Researcher: The target is Cyclophilin TM1367-like domain-containing protein: MKVTIRSGTFSWPALIYDTPTGRLIQEALPIKGKANRWGEEIYFFIPVNAPLEMGASELVSRGDLGYWPAGNAFCIFFGPTPISEGEEIRAASPVNVFGSIEGNLEDLRQVKDGAEVIIEKN

The starting minibinder is: NKEEEKMLEKVLKIFMEAIRKFKDFDSIKEFVSKELSKIGVDYSDRELTGLVNFILRKYKKYGGDYDKIEAAMRTVLRKMAYYERLQNQ

The predicted pose of the binder on its target:
Amino acid sequence: MKVTIRSGTFSWPALIYDTPTGRLIQEALPIKGKANRWGEEIYFFIPVNAPLEMGASELVSRGDLGYWPAGNAFCIFFGPTPISEGEEIRAASPVNVFGSIEGNLEDLRQVKDGAEVIIEKN
Amino acid sequence: NKEEEKMLEKVLKIFMEAIRKFKDFDSIKEFVSKELSKIGVDYSDRELTGLVNFILRKYKKYGGDYDKIEAAMRTVLRKMAYYERLQNQ
Repeated sequence: MKVTIRSGTFSWPALIYDTPTGRLIQEALPIKGKANRWGEEIYFFIPVNAPLEMGASELVSRGDLGYWPAGNAFCIFFGPTPISEGEEIRAASPVNVFGSIEGNLEDLRQVKDGAEVIIEKN
Repeated sequence: NKEEEKMLEKVLKIFMEAIRKFKDFDSIKEFVSKELSKIGVDYSDRELTGLVNFILRKYKKYGGDYDKIEAAMRTVLRKMAYYERLQNQ
């Protein structure tokens, strides 16, 4: 499913995959969240409860959208977190990768703690 | 500043005590959460989970070389403080 992620004057195209977690997130759209920053990760609470999937991992790629069950969180990974080493992008604990964000990911640096993030169908 | 470095060293000491006593996630997280509360440090669940997983990963890599584990842990605590300052600007 194609969606748009927006914050302030910025927007990014994104894709939600047809995974168990992705389906639950699609059903919850539109989503509004209050951003939390953790290094080069944005995360926020969403009204979705999903268990860890068989393919869950703490190592992810730039542009991955992950779901963190411990905090019911929608995660946007765009660079290293405080616990990353080298070039790796490492979540606090395993996440379900359920999508990808595209476009100018450097603009994600402008999303500060407390900023509103909106996810909606195209 | 000197007060922030003193607090960082207290936090570091707590994590080092935890990894010397325990080798499982739940025991370390419970111990550190309790001890940090005593000194007025309140990490988010994201931060605490990340730090406990980090020190466990370093223990697996370095084993009983606690000097190397401590150096790595000090580095990550400073990185967290750095990111926090950037995000609050």

Modeller: The structures, and each verdict on whether binding rises, falls or holds, are computed rather than measured.

Researcher: What do the binder replacements R57->H and Y83->E do in the first round?

Modeller: They are predicted to impair binding severely. R57, on helix 3, hydrogen-bonds to the target's I83 backbone and forms a salt bridge with its E85, while Y83, on helix 4, rests against target G39 and P82. The variant cannot be placed reliably, so its contacts are unknown. The starting sequence remains the working design.

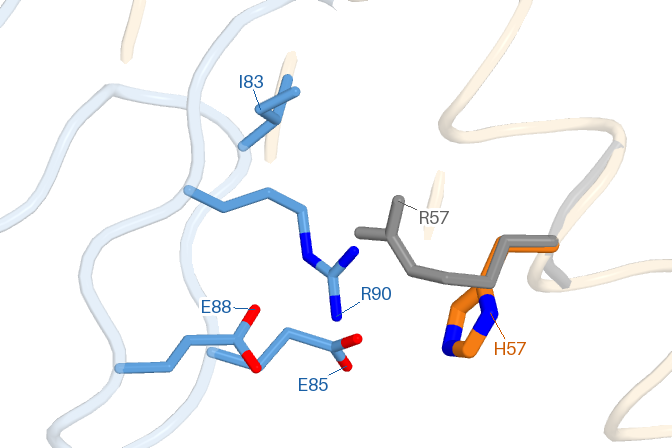
R57->H overlaid on the earlier pose, with the old side chain gray, the new one orange, and target I83, E85, E88 and R90 blue. The close-ups each come from a single predicted structure, whose polar contacts are dashed; a bond that most other predictions lack is treated as absent in the text.

Researcher: What about F54->M with R57->K?

Modeller: This helix 3 pair is predicted to diminish binding. Methionine preserves phenylalanine's packing against target I83 and E85. Lysine loses arginine's hydrogen bond and salt bridge yet stays near the target's positive R90, possibly leaving repulsion with less to offset it.

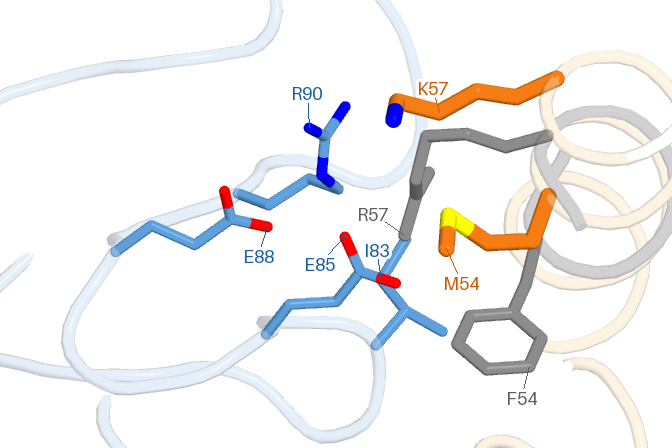
F54->M and R57->K beside target I83, E85, E88 and R90.

Researcher: And D45->E with N53->D?

Modeller: These are predicted to impair binding. Position 45 only grazes the target either way. N53 hydrogen-bonds to the target's A92 backbone, whereas aspartate loses that bond and brings a negative charge near target E58, a plausible cost.

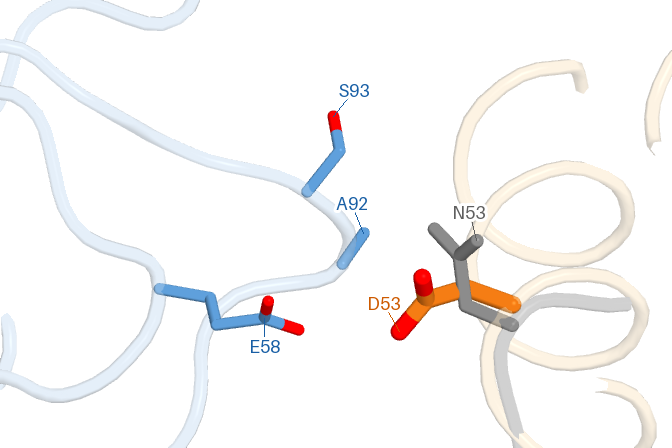
N53->D with target E58, A92 and S93.

Researcher: How do E47->P and A72->K fare?

Modeller: They are predicted to boost binding greatly, and both enter the working design. Early in helix 3, proline sits against target W38, which glutamate only brushed. K72, on helix 4, makes marginal contact with target E85, where alanine had no consistent partner. Binder D45 and V76 gain packing on target W68 and P82 respectively, while binder R46 loses target W38, and binder T49 loses target W68 and A92. Proline against an aromatic ring is an appealing explanation, but this round does not separate the replacements.

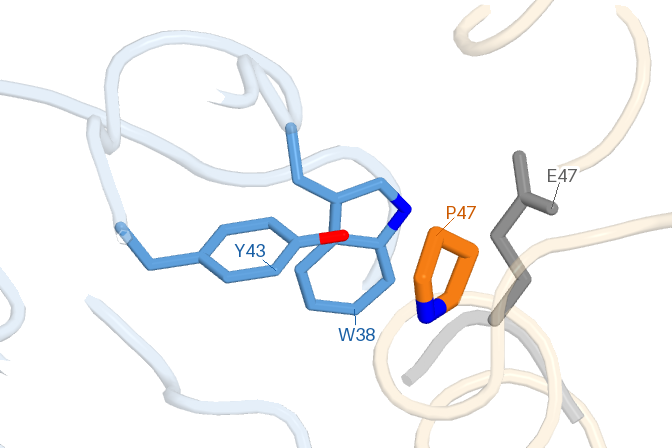
E47->P beside target W38 and Y43.

Researcher: What follows from R46->F and R57->Q?

Modeller: The combination is predicted to diminish binding sharply. Phenylalanine adds target W38 and C75 to arginine's contacts with Y43, W68 and A92, but gives up the salt bridge to target E41. Glutamine trades proximity to target R90 for a hydrogen bond to target E58. Leaving E41 without its polar partner may outweigh the extra packing, though either replacement could be responsible.

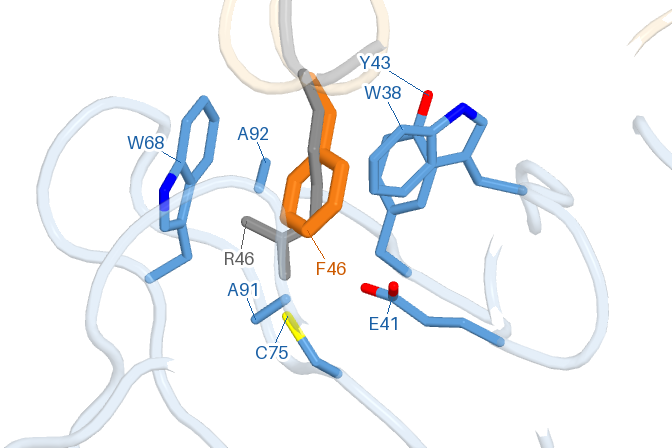
R46->F among target W38, E41, Y43, W68, C75 and A92.

Researcher: What does P47->F do alone?

Modeller: It is predicted to impair binding heavily. Phenylalanine still meets target W38, but binder D45 and V76 lose their packing on target W68 and P82. The larger ring may change how both helices sit.

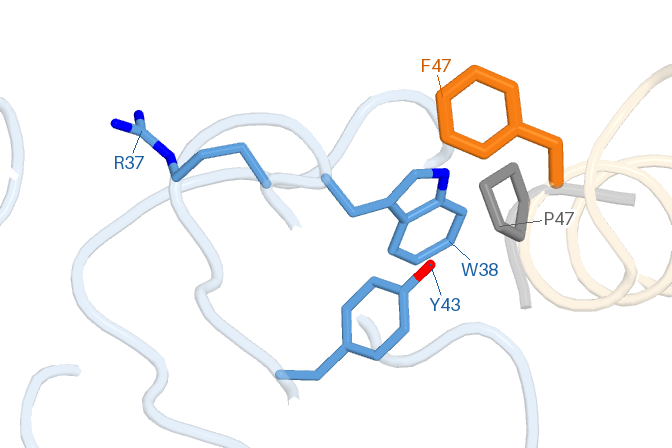
P47->F with target R37, W38 and Y43.

Researcher: And Y83->H?

Modeller: Histidine is predicted to diminish binding. It keeps target G39 but loses P82, although binder Q87 gains a hydrogen bond to the target's D113 backbone. Tyrosine's larger ring probably spans these loop residues better.

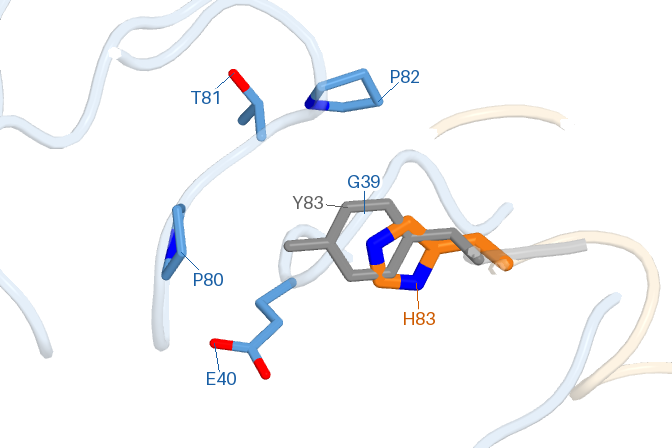
Y83->H near target G39, E40, P80 and P82.

Researcher: What about S44->Y, in the loop before helix 3?

Modeller: That replacement is predicted to impair binding. Serine skims target Y43, tyrosine skims both Y43 and N36, and binder Y83 gains a hydrogen bond to the target's P80 backbone. These contacts do not explain the decline.

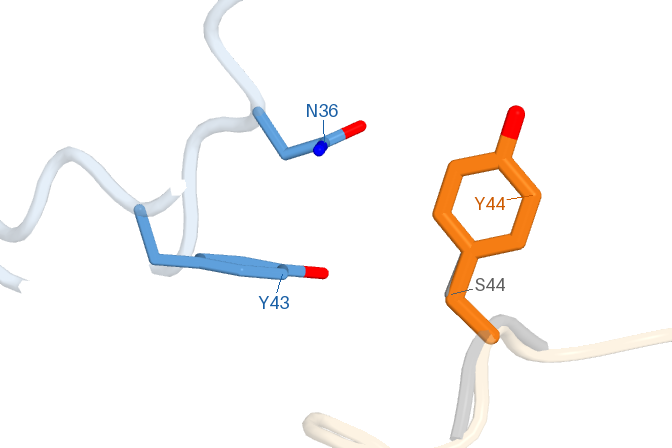
S44->Y beside target N36 and Y43.

Researcher: How does the round with Y83->V and Q87->K go?

Modeller: Together they are predicted to diminish binding greatly. On helix 4, Q87 lies against target R37 and K112. Lysine leaves K112 but adds a hydrogen bond to R37's backbone and a salt bridge to target D113. Valine, like histidine, retains target G39 without P82, and binder V76 loses P82 too. The new polar contacts apparently cannot compensate.

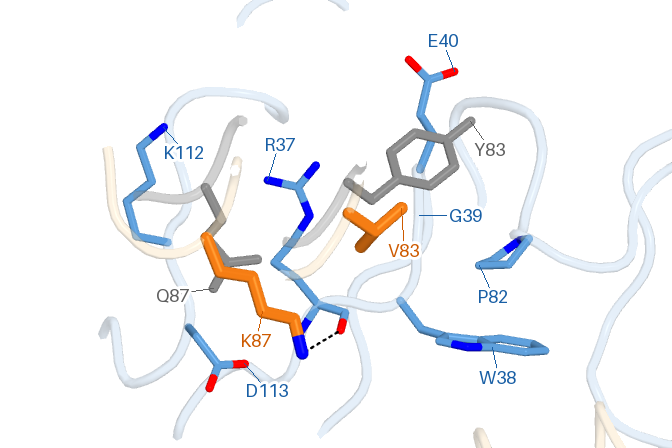
Y83->V and Q87->K with target R37, G39, P82, K112 and D113.

Researcher: And Q87->K paired with V76->R?

Modeller: This is also predicted to impair binding severely. Lysine makes the same new contacts. Arginine keeps valine's contact with target I83 but exchanges packing on target P82 for hydrogen bonds to the P82 and S84 backbones. Both rounds share lysine and reduced P82 packing, so either could be the cause.

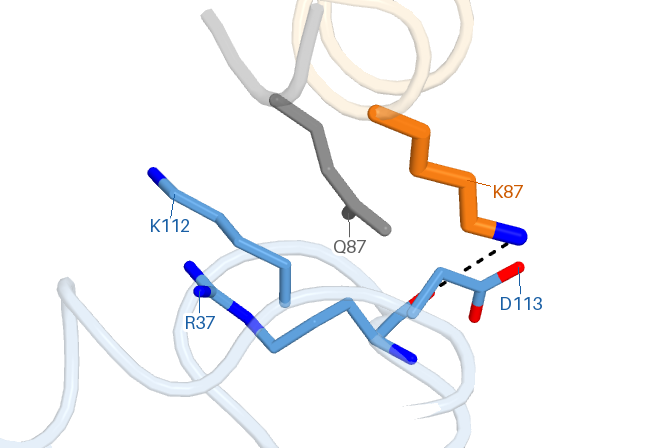
Q87->K beside target R37, K112 and D113.

Researcher: What happens with R46->Y and Q87->H?

Modeller: The pair is predicted to diminish binding drastically. In the working design, R46 pairs with target E41, and Q87 touches target R37 and K112. No dependable arrangement emerges for the variant, so contacts cannot assign blame.

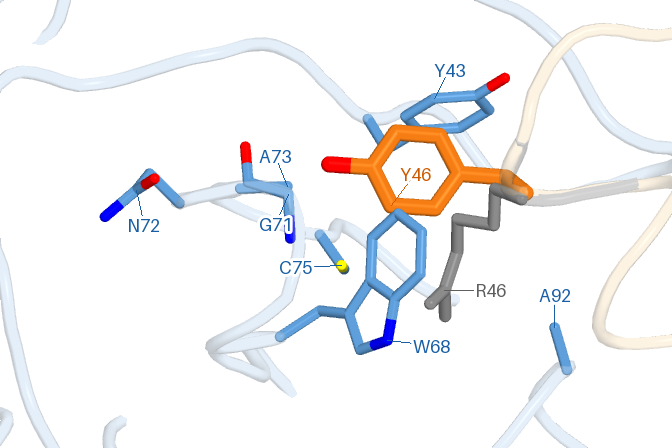
R46->Y overlaid on the earlier pose, near target Y43, W68, C75 and A92.

Researcher: What about L51->E with M80->S?

Modeller: They are predicted to impair binding heavily. Position 51, on helix 3, hardly reaches target I83 in either form. On helix 4, short serine loses most of methionine's contact with target P82, while binder D45 and V76 lose target W68 and P82. Reduced nonpolar coverage may matter, or glutamate may unsettle the binder's fold.

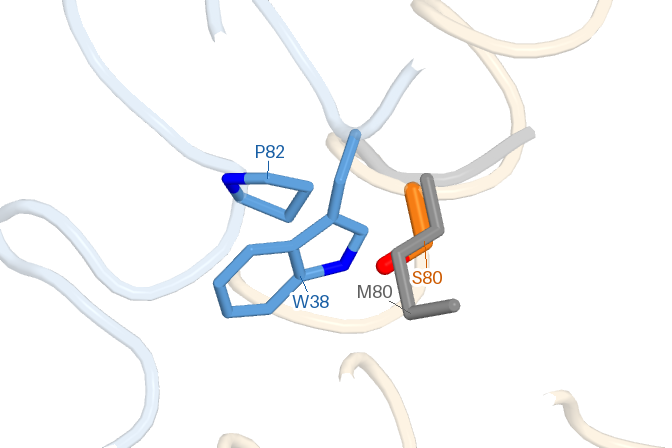
M80->S with target W38 and P82.

Researcher: And F54->L with K79->F?

Modeller: These are predicted to diminish binding sharply. F54 covers target I83 and E85, while K79, on helix 4, touches target P82 and hydrogen-bonds to the target's S84 backbone. A phenylalanine side chain cannot make that bond, but the variant's placement is too uncertain to confirm a cause.

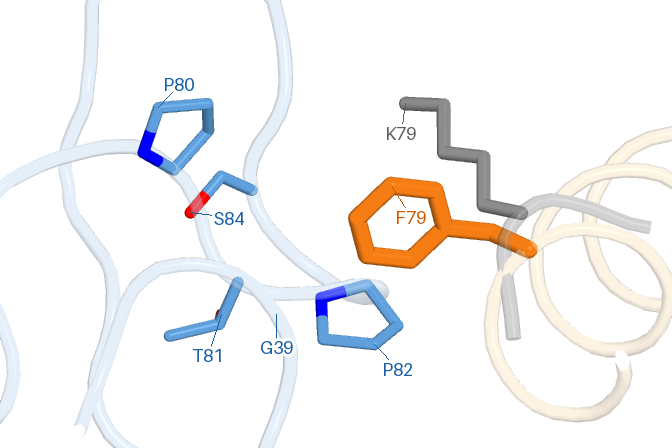
K79->F overlaid on the earlier pose, near target G39, P82 and S84.

Researcher: How does P47->W fare?

Modeller: Tryptophan is predicted to impair binding greatly. It reaches target P82 as well as W38, but binder D45 and V76 lose the same contacts as with phenylalanine, and binder R46 loses target A92. Both results suggest that proline's compactness or rigid backbone matters more than a broad ring.

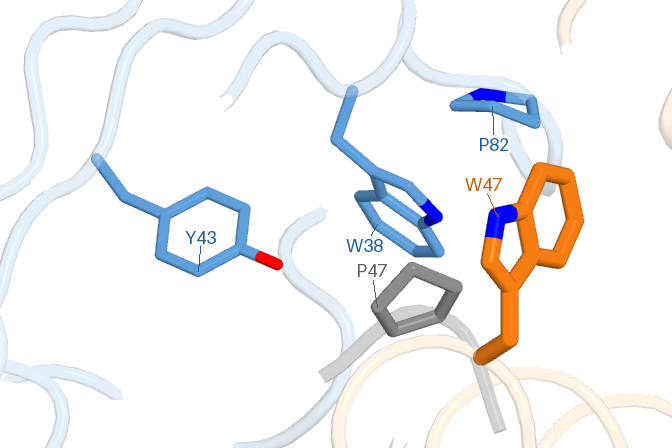
P47->W beside target W38, Y43 and P82.

Researcher: What does Q87->L do?

Modeller: Predicted binding stays about the same, so the working design keeps glutamine. Leucine lies against the same target residues, R37 and K112, suggesting that the amide is dispensable.

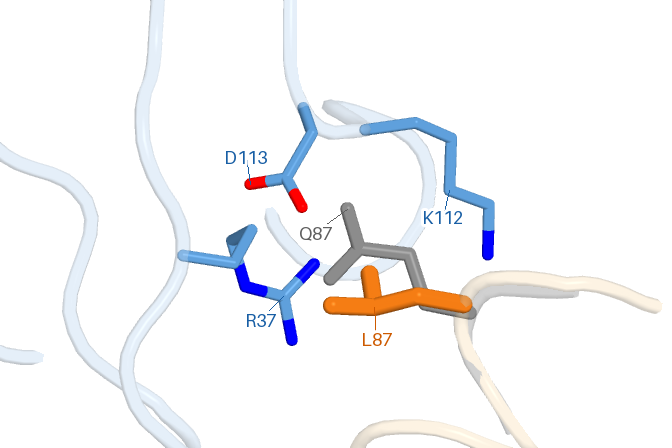
Q87->L with target R37, K112 and D113.

Researcher: And Q87->M?

Modeller: It is predicted to leave binding essentially unchanged and is not carried forward. Methionine adds target D113 to those contacts without evident benefit.

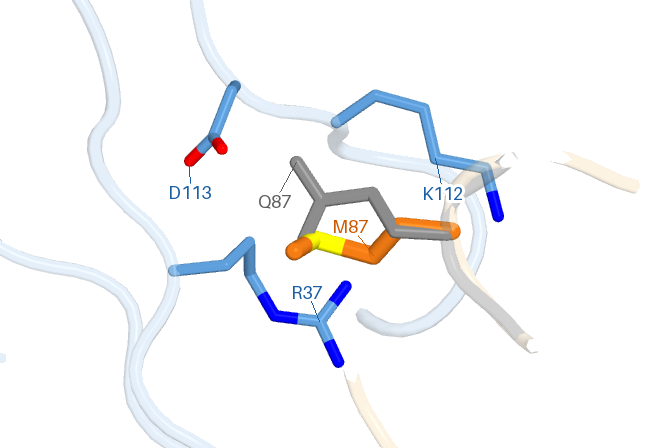
Q87->M near target R37, K112 and D113.

Researcher: What about V76->I with K79->R?

Modeller: Although conservative, they are predicted to diminish binding. Isoleucine keeps valine's packing on target P82 and I83. Arginine retains lysine's contacts and adds a hydrogen bond to the target's P82 backbone. Nothing in these contacts accounts for the loss.

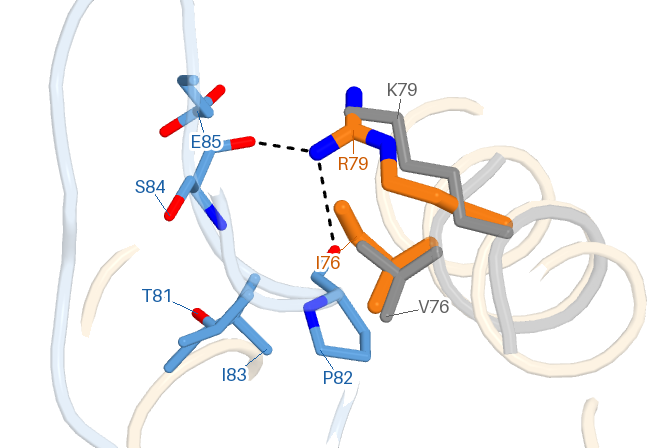
V76->I and K79->R along target P82, I83, S84 and E85.

Researcher: What does R46->Y do alone?

Modeller: It is predicted to improve binding and joins the working design. Tyrosine keeps arginine's packing on target Y43, W68 and A92 and adds W38 and E41. In place of the salt bridge, it hydrogen-bonds to target E41 and the A92 backbone. Binder T49 also regains target W68 and A92. The ring probably suits this aromatic pocket while the hydroxyl satisfies E41, which phenylalanine cannot do. The earlier setback with tyrosine therefore points to Q87->H, or to the combination.

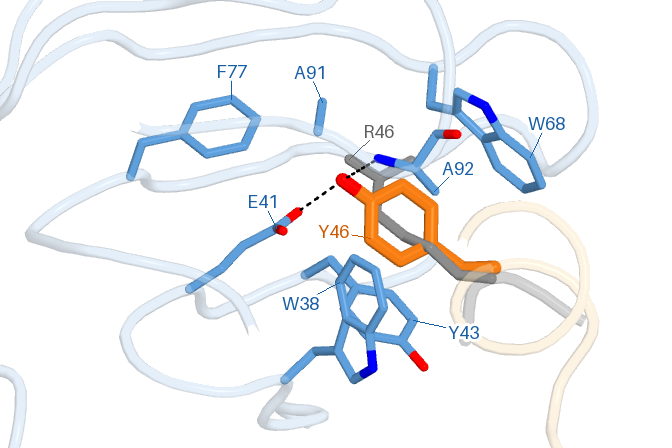
R46->Y among target W38, E41, Y43, W68, F77 and A92.

Researcher: Which design is best overall?

Modeller: The one combining R46->Y, E47->P and A72->K, which is predicted to improve binding greatly over the start and has a confidently modelled interface: NKEEEKMLEKVLKIFMEAIRKFKDFDSIKEFVSKELSKIGVDYSDYPLTGLVNFILRKYKKYGGDYDKIEAKMRTVLRKMAYYERLQNQ

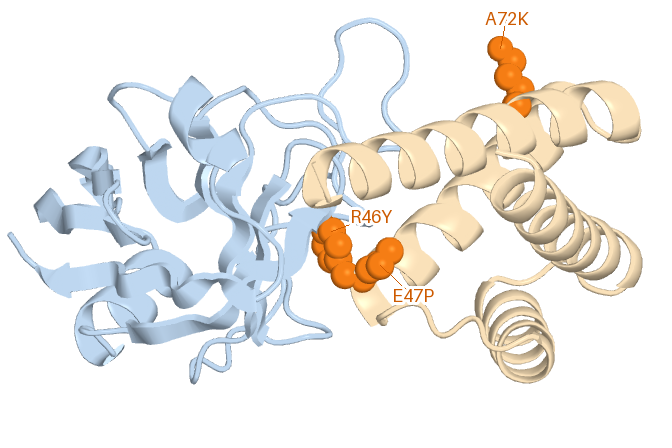
The final complex, with the target pale blue, the binder pale orange, and side chains that differ from the start as orange spheres.

Researcher: What does this target want from a binder?

Modeller: On helix 3, the predictions favor tyrosine at 46, offering a ring to target W38, Y43 and W68 and a hydroxyl to target E41, with compact proline at 47 against W38. Binder D45 and T49 add packing on target W68. N53 supplies an amide for the target's A92 backbone, F54 covers target I83 and E85, and K58 complements E85's charge.

On helix 4, they favor surrounding target P82 with V76, M80, aromatic Y83 and K79, which also bonds to the target's S84 backbone. Position 87 accepts glutamine, leucine or methionine.

They disfavor bulky aromatics at 47, tyrosine at 44 and histidine at 83. Less certainly, because the evidence comes from paired replacements, they argue against acids at 51 or 53, phenylalanine at 46, replacing R57, lysine or histidine at 87, and sacrificing packing on target P82 for extra polar bonds.